Scientist: The target is a restriction endonuclease from Bacillaceae, possibly just one domain of it: MTLPFDQLTWREFERLCFYYFEAKGQKPKETGEGADGGIDLIIWNKEDNGHEAVQIKKYTKQQVDVRIIRELNTAKKNHKCMLARLITTSDISLAAMREADDNRIATNDKTWVQNKLLTWRDQEAKRLKYIK

The starting binder is a 77-residue minibinder: GKLSEEEEEKLKEKLEKLLEEGLEELEKAKSAKELEKIYKKYKKKAKKEFGDKEERYFARFNIIFLAAYELKLKEIQ

This is the structural model for those sequences.
């Protein structure tokens, strides 16, 4: 049995994240950079009153490593964002987690996707009266 | 390009109608095999209705319909 997000394309998963942030009032904006390793979304972070660069990595087997976090940190600066967030359908290595902490990059791994993002998706689908 | 308010409303109506039709078929299905057939059928229909041009509506259909498919599959199994 495959996980639900395994049946979504990368583009569809990005859209799911976009709709999530939109519903939370975080005013997501697509950067148009796509799968080239740049920033996928820019959102408003309400707690810190600033723009947050969001990179989305949809993986089936690959783990997020330190290199990905370092690239995100650089891309954040290039977009002149003070904040950054990584969202992934996979695990994040311990070294990558420490690198993210060191650079104040928030991380949402597959557990967050399953427990928060997909739960929200299901609630939204039920609210729209299409899946009773 | 940017769509007019009228064009956006027509696309929303198409999305709602297609979801209603597909969800109705999913509800009647009795087996995982039937569910998968219906899921693929409506994903193909949505691609024809929205294509690459109306990606936002195609993606929204797929996200919601996948959720409905998975919820129904869980009920059957």
């Amino acid at each position: 049995m495959t996980l639900p997000f395994d049946q979504l394309t990368w583009r569809e998963f990005e859209r799911l994240c976009f709709y999530y942030f939109e519903a939370k009032g975080q005013k997501p904006k697509e950067t148009g950079e796509g799968a080239d390793g740049g920033i996928d979304l820019i959102i408003w972070n309400k707690e810190d009153n600033g723009h947050e660069a969001v990179q989305i990595k949809k993986y089936t087997k690959q783990q997020v490593d330190v290199r990905i976090i370092r690239e995100l940190n650089t891309a954040k600066k290039n977009h002149k964002c003070m904040l950054a967030r990584l969202i992934t359908t996979s695990d994040i290595s311990l070294a990558a987690m420490r690198e993210a902490d060191d650079n104040r990059i928030a991380t949402n791994d597959k557990t967050w996707v399953q427990n928060k993002l997909l739960t929200w998706r299901d609630q939204e689908a039920k609210r729209l009266k299409y899946i009773k | 390009g940017k769509l007019s308010e009228e064009e956006e409303e027509k696309l929303k109506e198409k999305l709602e109608k297609l979801l209603e039709e597909g969800l109705e078929e999913l509800e009647k299905a009795k087996s995982a095999k039937e569910l998968e057939k219906i899921y693929k059928k409506y994903k193909k229909k949505a691609k024809k209705e929205f294509g690459d041009k109306e990606e936002r509506y195609f993606a929204r259909f797929n996200i919601i319909f996948l959720a409905a498919y998975e919820l129904k599959l869980k009920e059957i199994q």

What is the site like?

Colleague: It combines helical target residues, including Arg11, Glu12, Arg15, Tyr19 and Arg121, with loop residues near both ends of the chain. The binder meets it with helix 3. Every structure and every gain, loss or tie here is computed, not measured.

Scientist: Is predicted binding preserved, improved or reduced following R56P with I64L?

Colleague: Preserved, so the starting design stays. In helix 3, Pro56 keeps arginine's contact with the target's Arg15 and the backbone hydrogen bond to Tyr19. Leu64 still meets the target's Ala125 but loses Leu128.

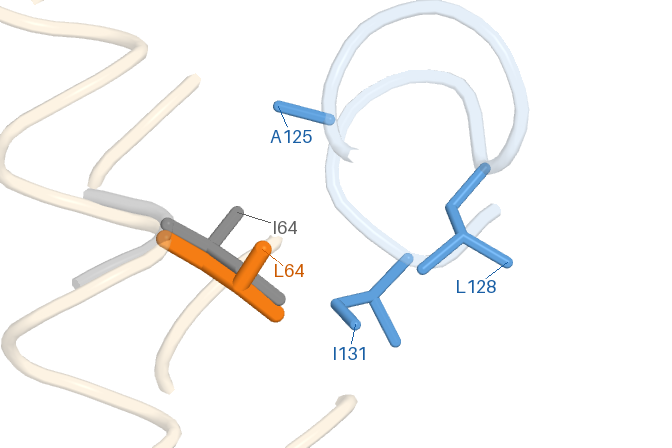
I64L beside target Ala125, Leu128 and Ile131, with the old side chain gray, the new one orange and target residues blue. Throughout, dashed lines are the polar contacts of just the one model drawn; some don't hold up in repeat predictions, and the text doesn't count them.

Scientist: Is K72R predicted to bind worse than the best design so far?

Colleague: Yes, worse, with no reliable placement on the target. Lys72, in helix 3, has no lasting target contact and arginine keeps its charge, so the contacts offer no explanation.

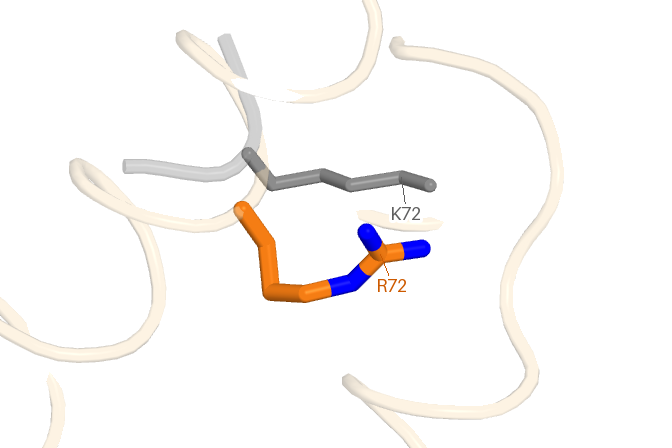
K72R, with no target residue close enough to draw.

Scientist: Should F58N with A59R count as a predicted gain in binding?

Colleague: No, it loses binding, and its placement is uncertain. In helix 3, Phe58 grazes the target's Glu12 and Ala59 rests against Arg15. An arginine there might repel Arg15, but either mutation could be responsible.

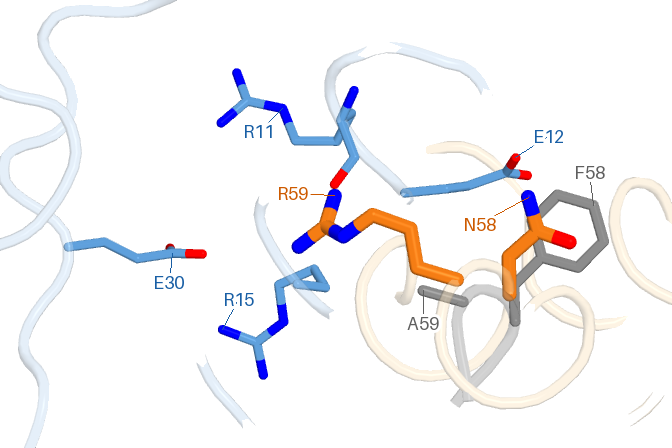
A59R and F58N with target Arg11, Glu12, Arg15 and Glu30.

Scientist: What happens to predicted binding following A68V with E70L?

Colleague: It falls, and no convincing complex emerges. Both lie in helix 3. Ala68 makes no stable target contact, whereas Glu70 touches the target's Pro4 and forms a salt bridge with Arg121. Leucine cannot supply that charge, a plausible cause, though not an isolated one.

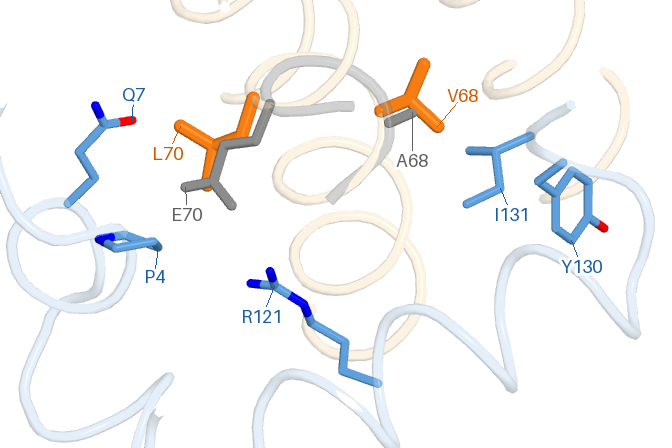
E70L and A68V with target Pro4, Gln7, Arg121, Tyr130 and Ile131.

Scientist: Is R56P with L71Y expected to bind worse than the best design so far?

Colleague: No, better, and both mutations carry forward. Near the end of helix 3, Leu71 touches the target's Lys126, while the larger Tyr71 lies against Ile131 and Lys132. Pro56 only brushes the target's Arg15 and Tyr19. The binder's Ile64 also reaches Tyr130, and its Lys43 hydrogen-bonds to the Gln7 backbone. The ring may suit that terminal loop, but neither mutation is tested alone.

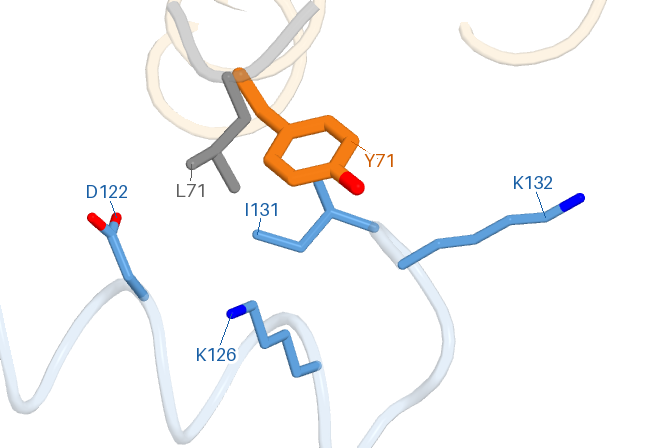
L71Y with target Asp122, Lys126, Ile131 and Lys132.

Scientist: Should L23V be considered a predicted gain?

Colleague: Yes, a large one, and it is kept. Both leucine and valine contact the target's Tyr130 from helix 1. Elsewhere, the binder's Arg60 gains a salt bridge with Glu124 and its Ile64 meets Ala125, while the Lys43 hydrogen bond disappears. Perhaps the shorter side chain lets the binder settle more snugly.

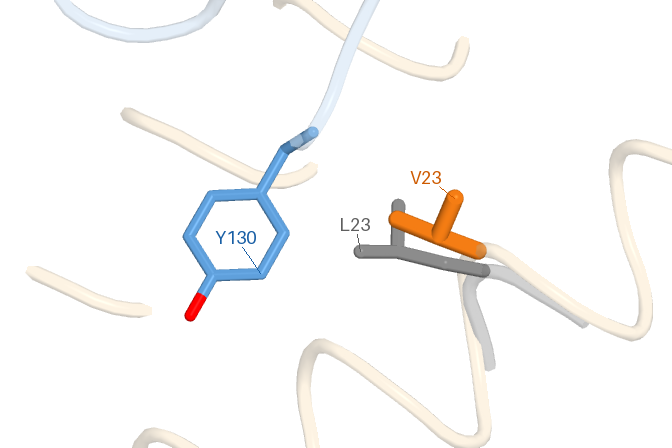
L23V beside target Tyr130.

Scientist: Does P56F preserve, improve or reduce modelled binding?

Colleague: It preserves it, and proline stays. Phenylalanine keeps the backbone hydrogen bond to the target's Tyr19 and adds contacts with Arg15 and Glu30, without evident benefit.

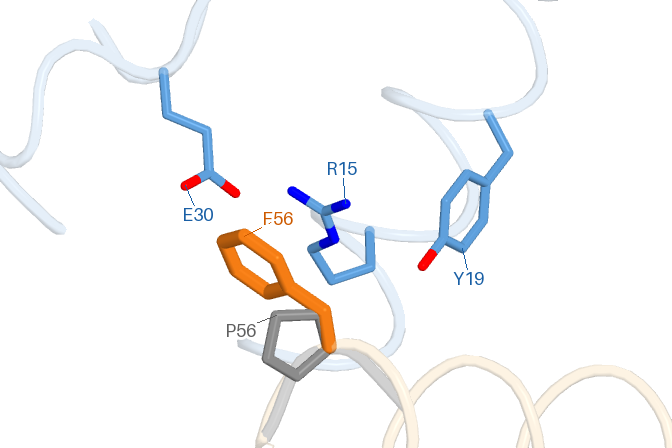
P56F with target Arg15, Tyr19 and Glu30.

Scientist: Is E55Y with L66F predicted to be worse than the best design so far?

Colleague: Yes, much worse. In helix 3, Tyr55 touches the target's Arg11 and Arg15 and hydrogen-bonds to the Glu12 backbone, but gives up glutamate's salt bridge with Arg11. Phe66 keeps the target's Gln7 and trades Leu8 for Pro4. The binder's Arg60 also loses its salt bridge. Lost charge pairing, added bulk or both could be responsible.

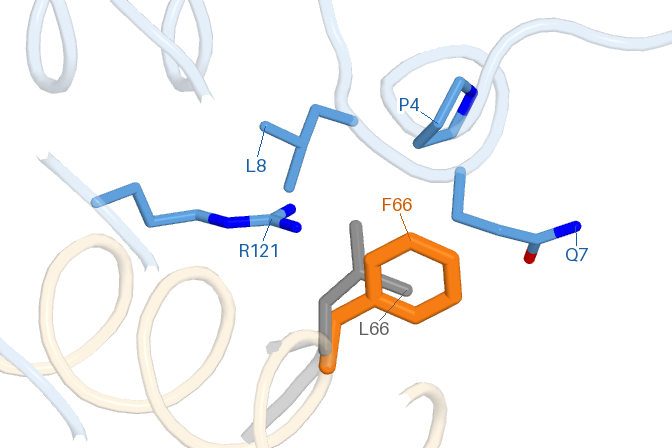
L66F with target Pro4, Gln7, Leu8 and Arg121.

Scientist: Does K43F count as a computed gain in binding?

Colleague: No, it's a loss. Lys43, in helix 2, just brushes the target's Gln7, and phenylalanine finds no consistent partner. A flexible, charged side chain may suit this polar edge better.

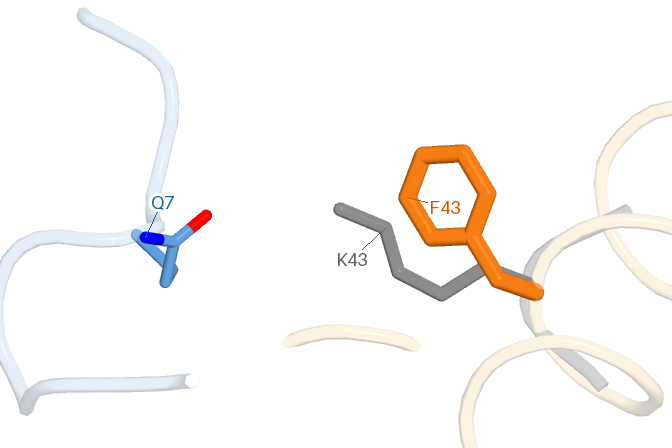
K43F near target Gln7.

Scientist: Is predicted binding preserved, improved or reduced following P56L with A59L?

Colleague: Improved, and both are kept. Leu56 lies against the target's Arg15, though the backbone hydrogen bond to Tyr19 goes. Where Ala59 meets only Arg15, Leu59 spans Arg11, Glu12 and Arg15. The binder's Ile63 gains Glu12, while its Ile64 loses Ala125. The leucines plausibly cover the carbon stems of those charged side chains, but their contributions can't be separated.

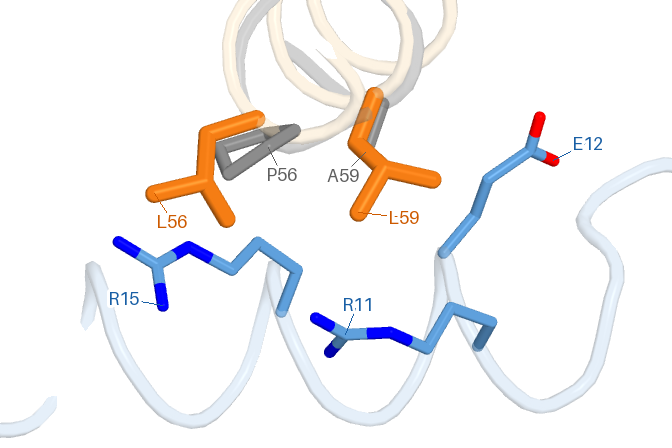
A59L and P56L with target Arg11, Glu12 and Arg15.

Scientist: Is R60K expected to bind worse than the best design so far?

Colleague: No, they're comparable, and arginine stays. In this design, either long, positive side chain rests on the target's Tyr19 from helix 3.

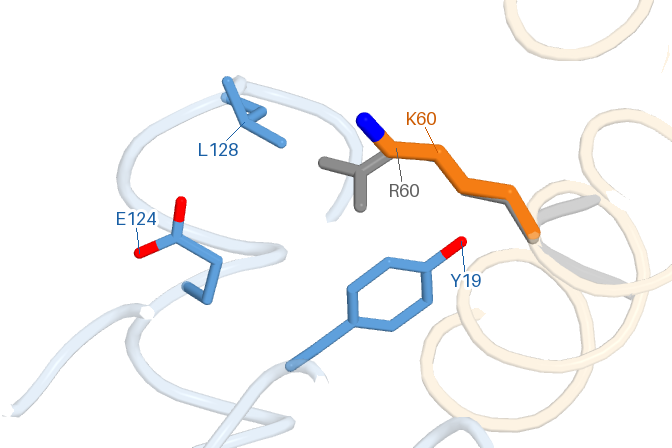
R60K with target Tyr19, Glu124 and Leu128.

Scientist: Should E16L with Y71I be considered a predicted gain?

Colleague: No, it loses binding. In helix 1, Leu16 contacts the target's Tyr130 more fully than glutamate does, but the binder's Val23 loses that contact. Ile71 meets the target's Asp122 instead of Ile131, a less natural partner for a hydrophobic residue. Either change could matter.

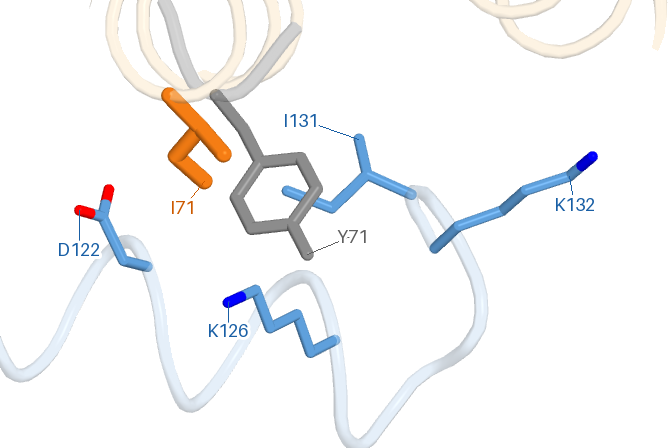
Y71I with target Asp122, Lys126, Ile131 and Lys132.

Scientist: How does modelled binding respond to E54Y with Y71I?

Colleague: It drops. Binder position 54, in a loop, has no lasting target contact either way. Ile71 keeps the target's Ile131 and adds Asp122, and the binder's Ala68 also reaches Ile131. Both Ile71 designs lose, suggesting tyrosine fits better, although each carries another mutation.

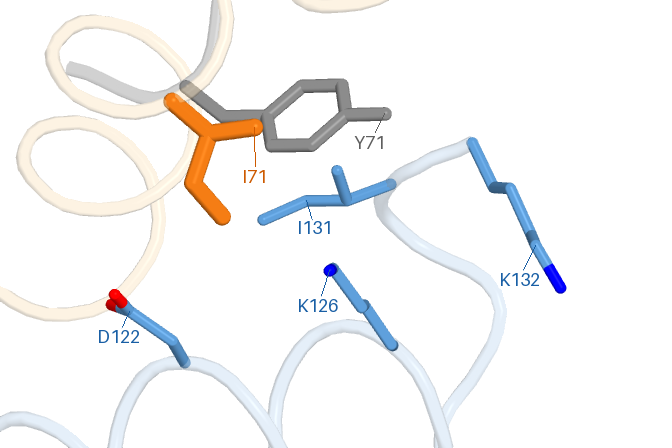
Y71I, from the design with E54Y, beside target Asp122, Lys126, Ile131 and Lys132.

Scientist: Is E20V predicted to be worse than the best design so far?

Colleague: Yes, worse. Both side chains only graze the target's Tyr130 from helix 1, so the contacts don't explain it. Valine's weaker preference for helices might contribute.

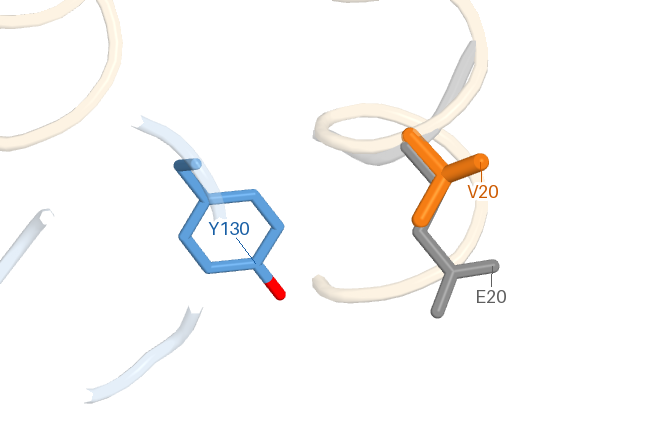
E20V near target Tyr130.

Scientist: Is S31T a predicted gain in binding?

Colleague: No, it's neutral, and serine stays. Neither residue holds a target contact from this binder loop. The binder's Glu70 comes near the like-charged Asp122, at no apparent cost.

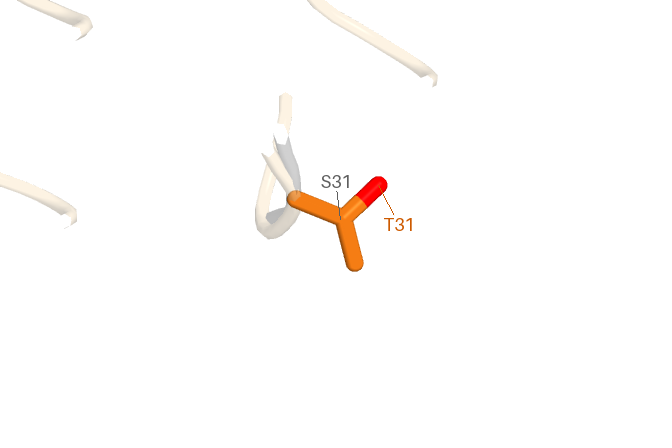
S31T, with no target residue near enough to show.

Scientist: Is predicted binding preserved, improved or reduced following E55M?

Colleague: Reduced. Glu55 forms a salt bridge with the target's Arg11, while methionine makes no stable contact, and the binder's Ile63 loses Glu12. Together with the Tyr55 design, this suggests the negative charge matters.

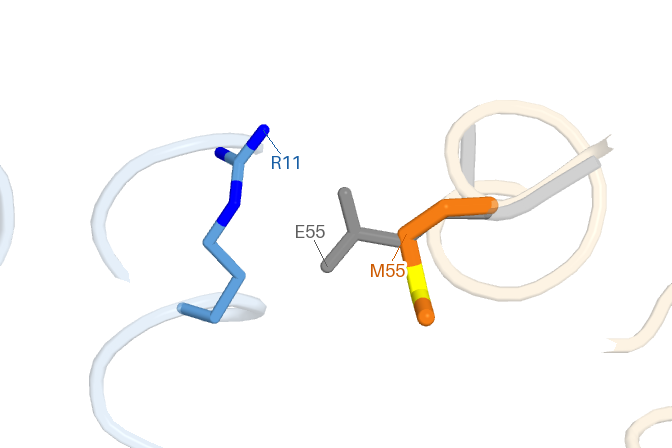
E55M near target Arg11.

Scientist: Which design is best overall?

Colleague: The one carrying L23V, R56L, A59L and L71Y. It is predicted to bind far better than the start, with a confidently modelled interface: GKLSEEEEEKLKEKLEKLLEEGVEELEKAKSAKELEKIYKKYKKKAKKEFGDKEELYFLRFNIIFLAAYEYKLKEIQ

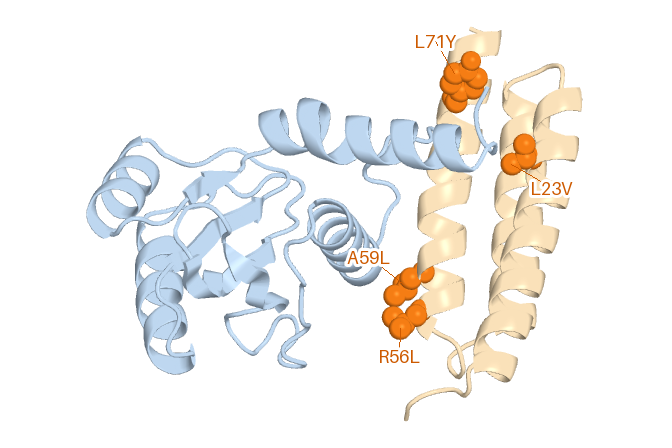
The final complex, with the target pale blue, the binder pale orange and side chains that differ from the start as orange spheres.

Scientist: So what does this target want from a binder?

Colleague: The predictions favor a largely hydrophobic helix 3 face flanked by glutamates. Binder Glu55 and Glu70 pair with the target's Arg11 and Arg121. Binder Leu56, Leu59 and Ile63 cover the target's Arg15 region, Leu66 meets Gln7 and Leu8, Ala67 meets Arg121, and Asn62 hydrogen-bonds to Glu12. Arginine or lysine at binder position 60 suits the target's Tyr19.

At the target's terminal loop, they favor binder Tyr71 against Ile131 and the compact Val23, alongside Leu19 and Ile64, against Tyr130.

They disfavor removing either flanking glutamate, arginine at 59, phenylalanine at 66 and isoleucine at 71, though only the loss of Glu55 is seen alone. Hydrophobic replacements at peripheral binder positions 20 and 43 are also predicted to weaken binding, as is K72R, so a residue with little target contact is not necessarily free to change.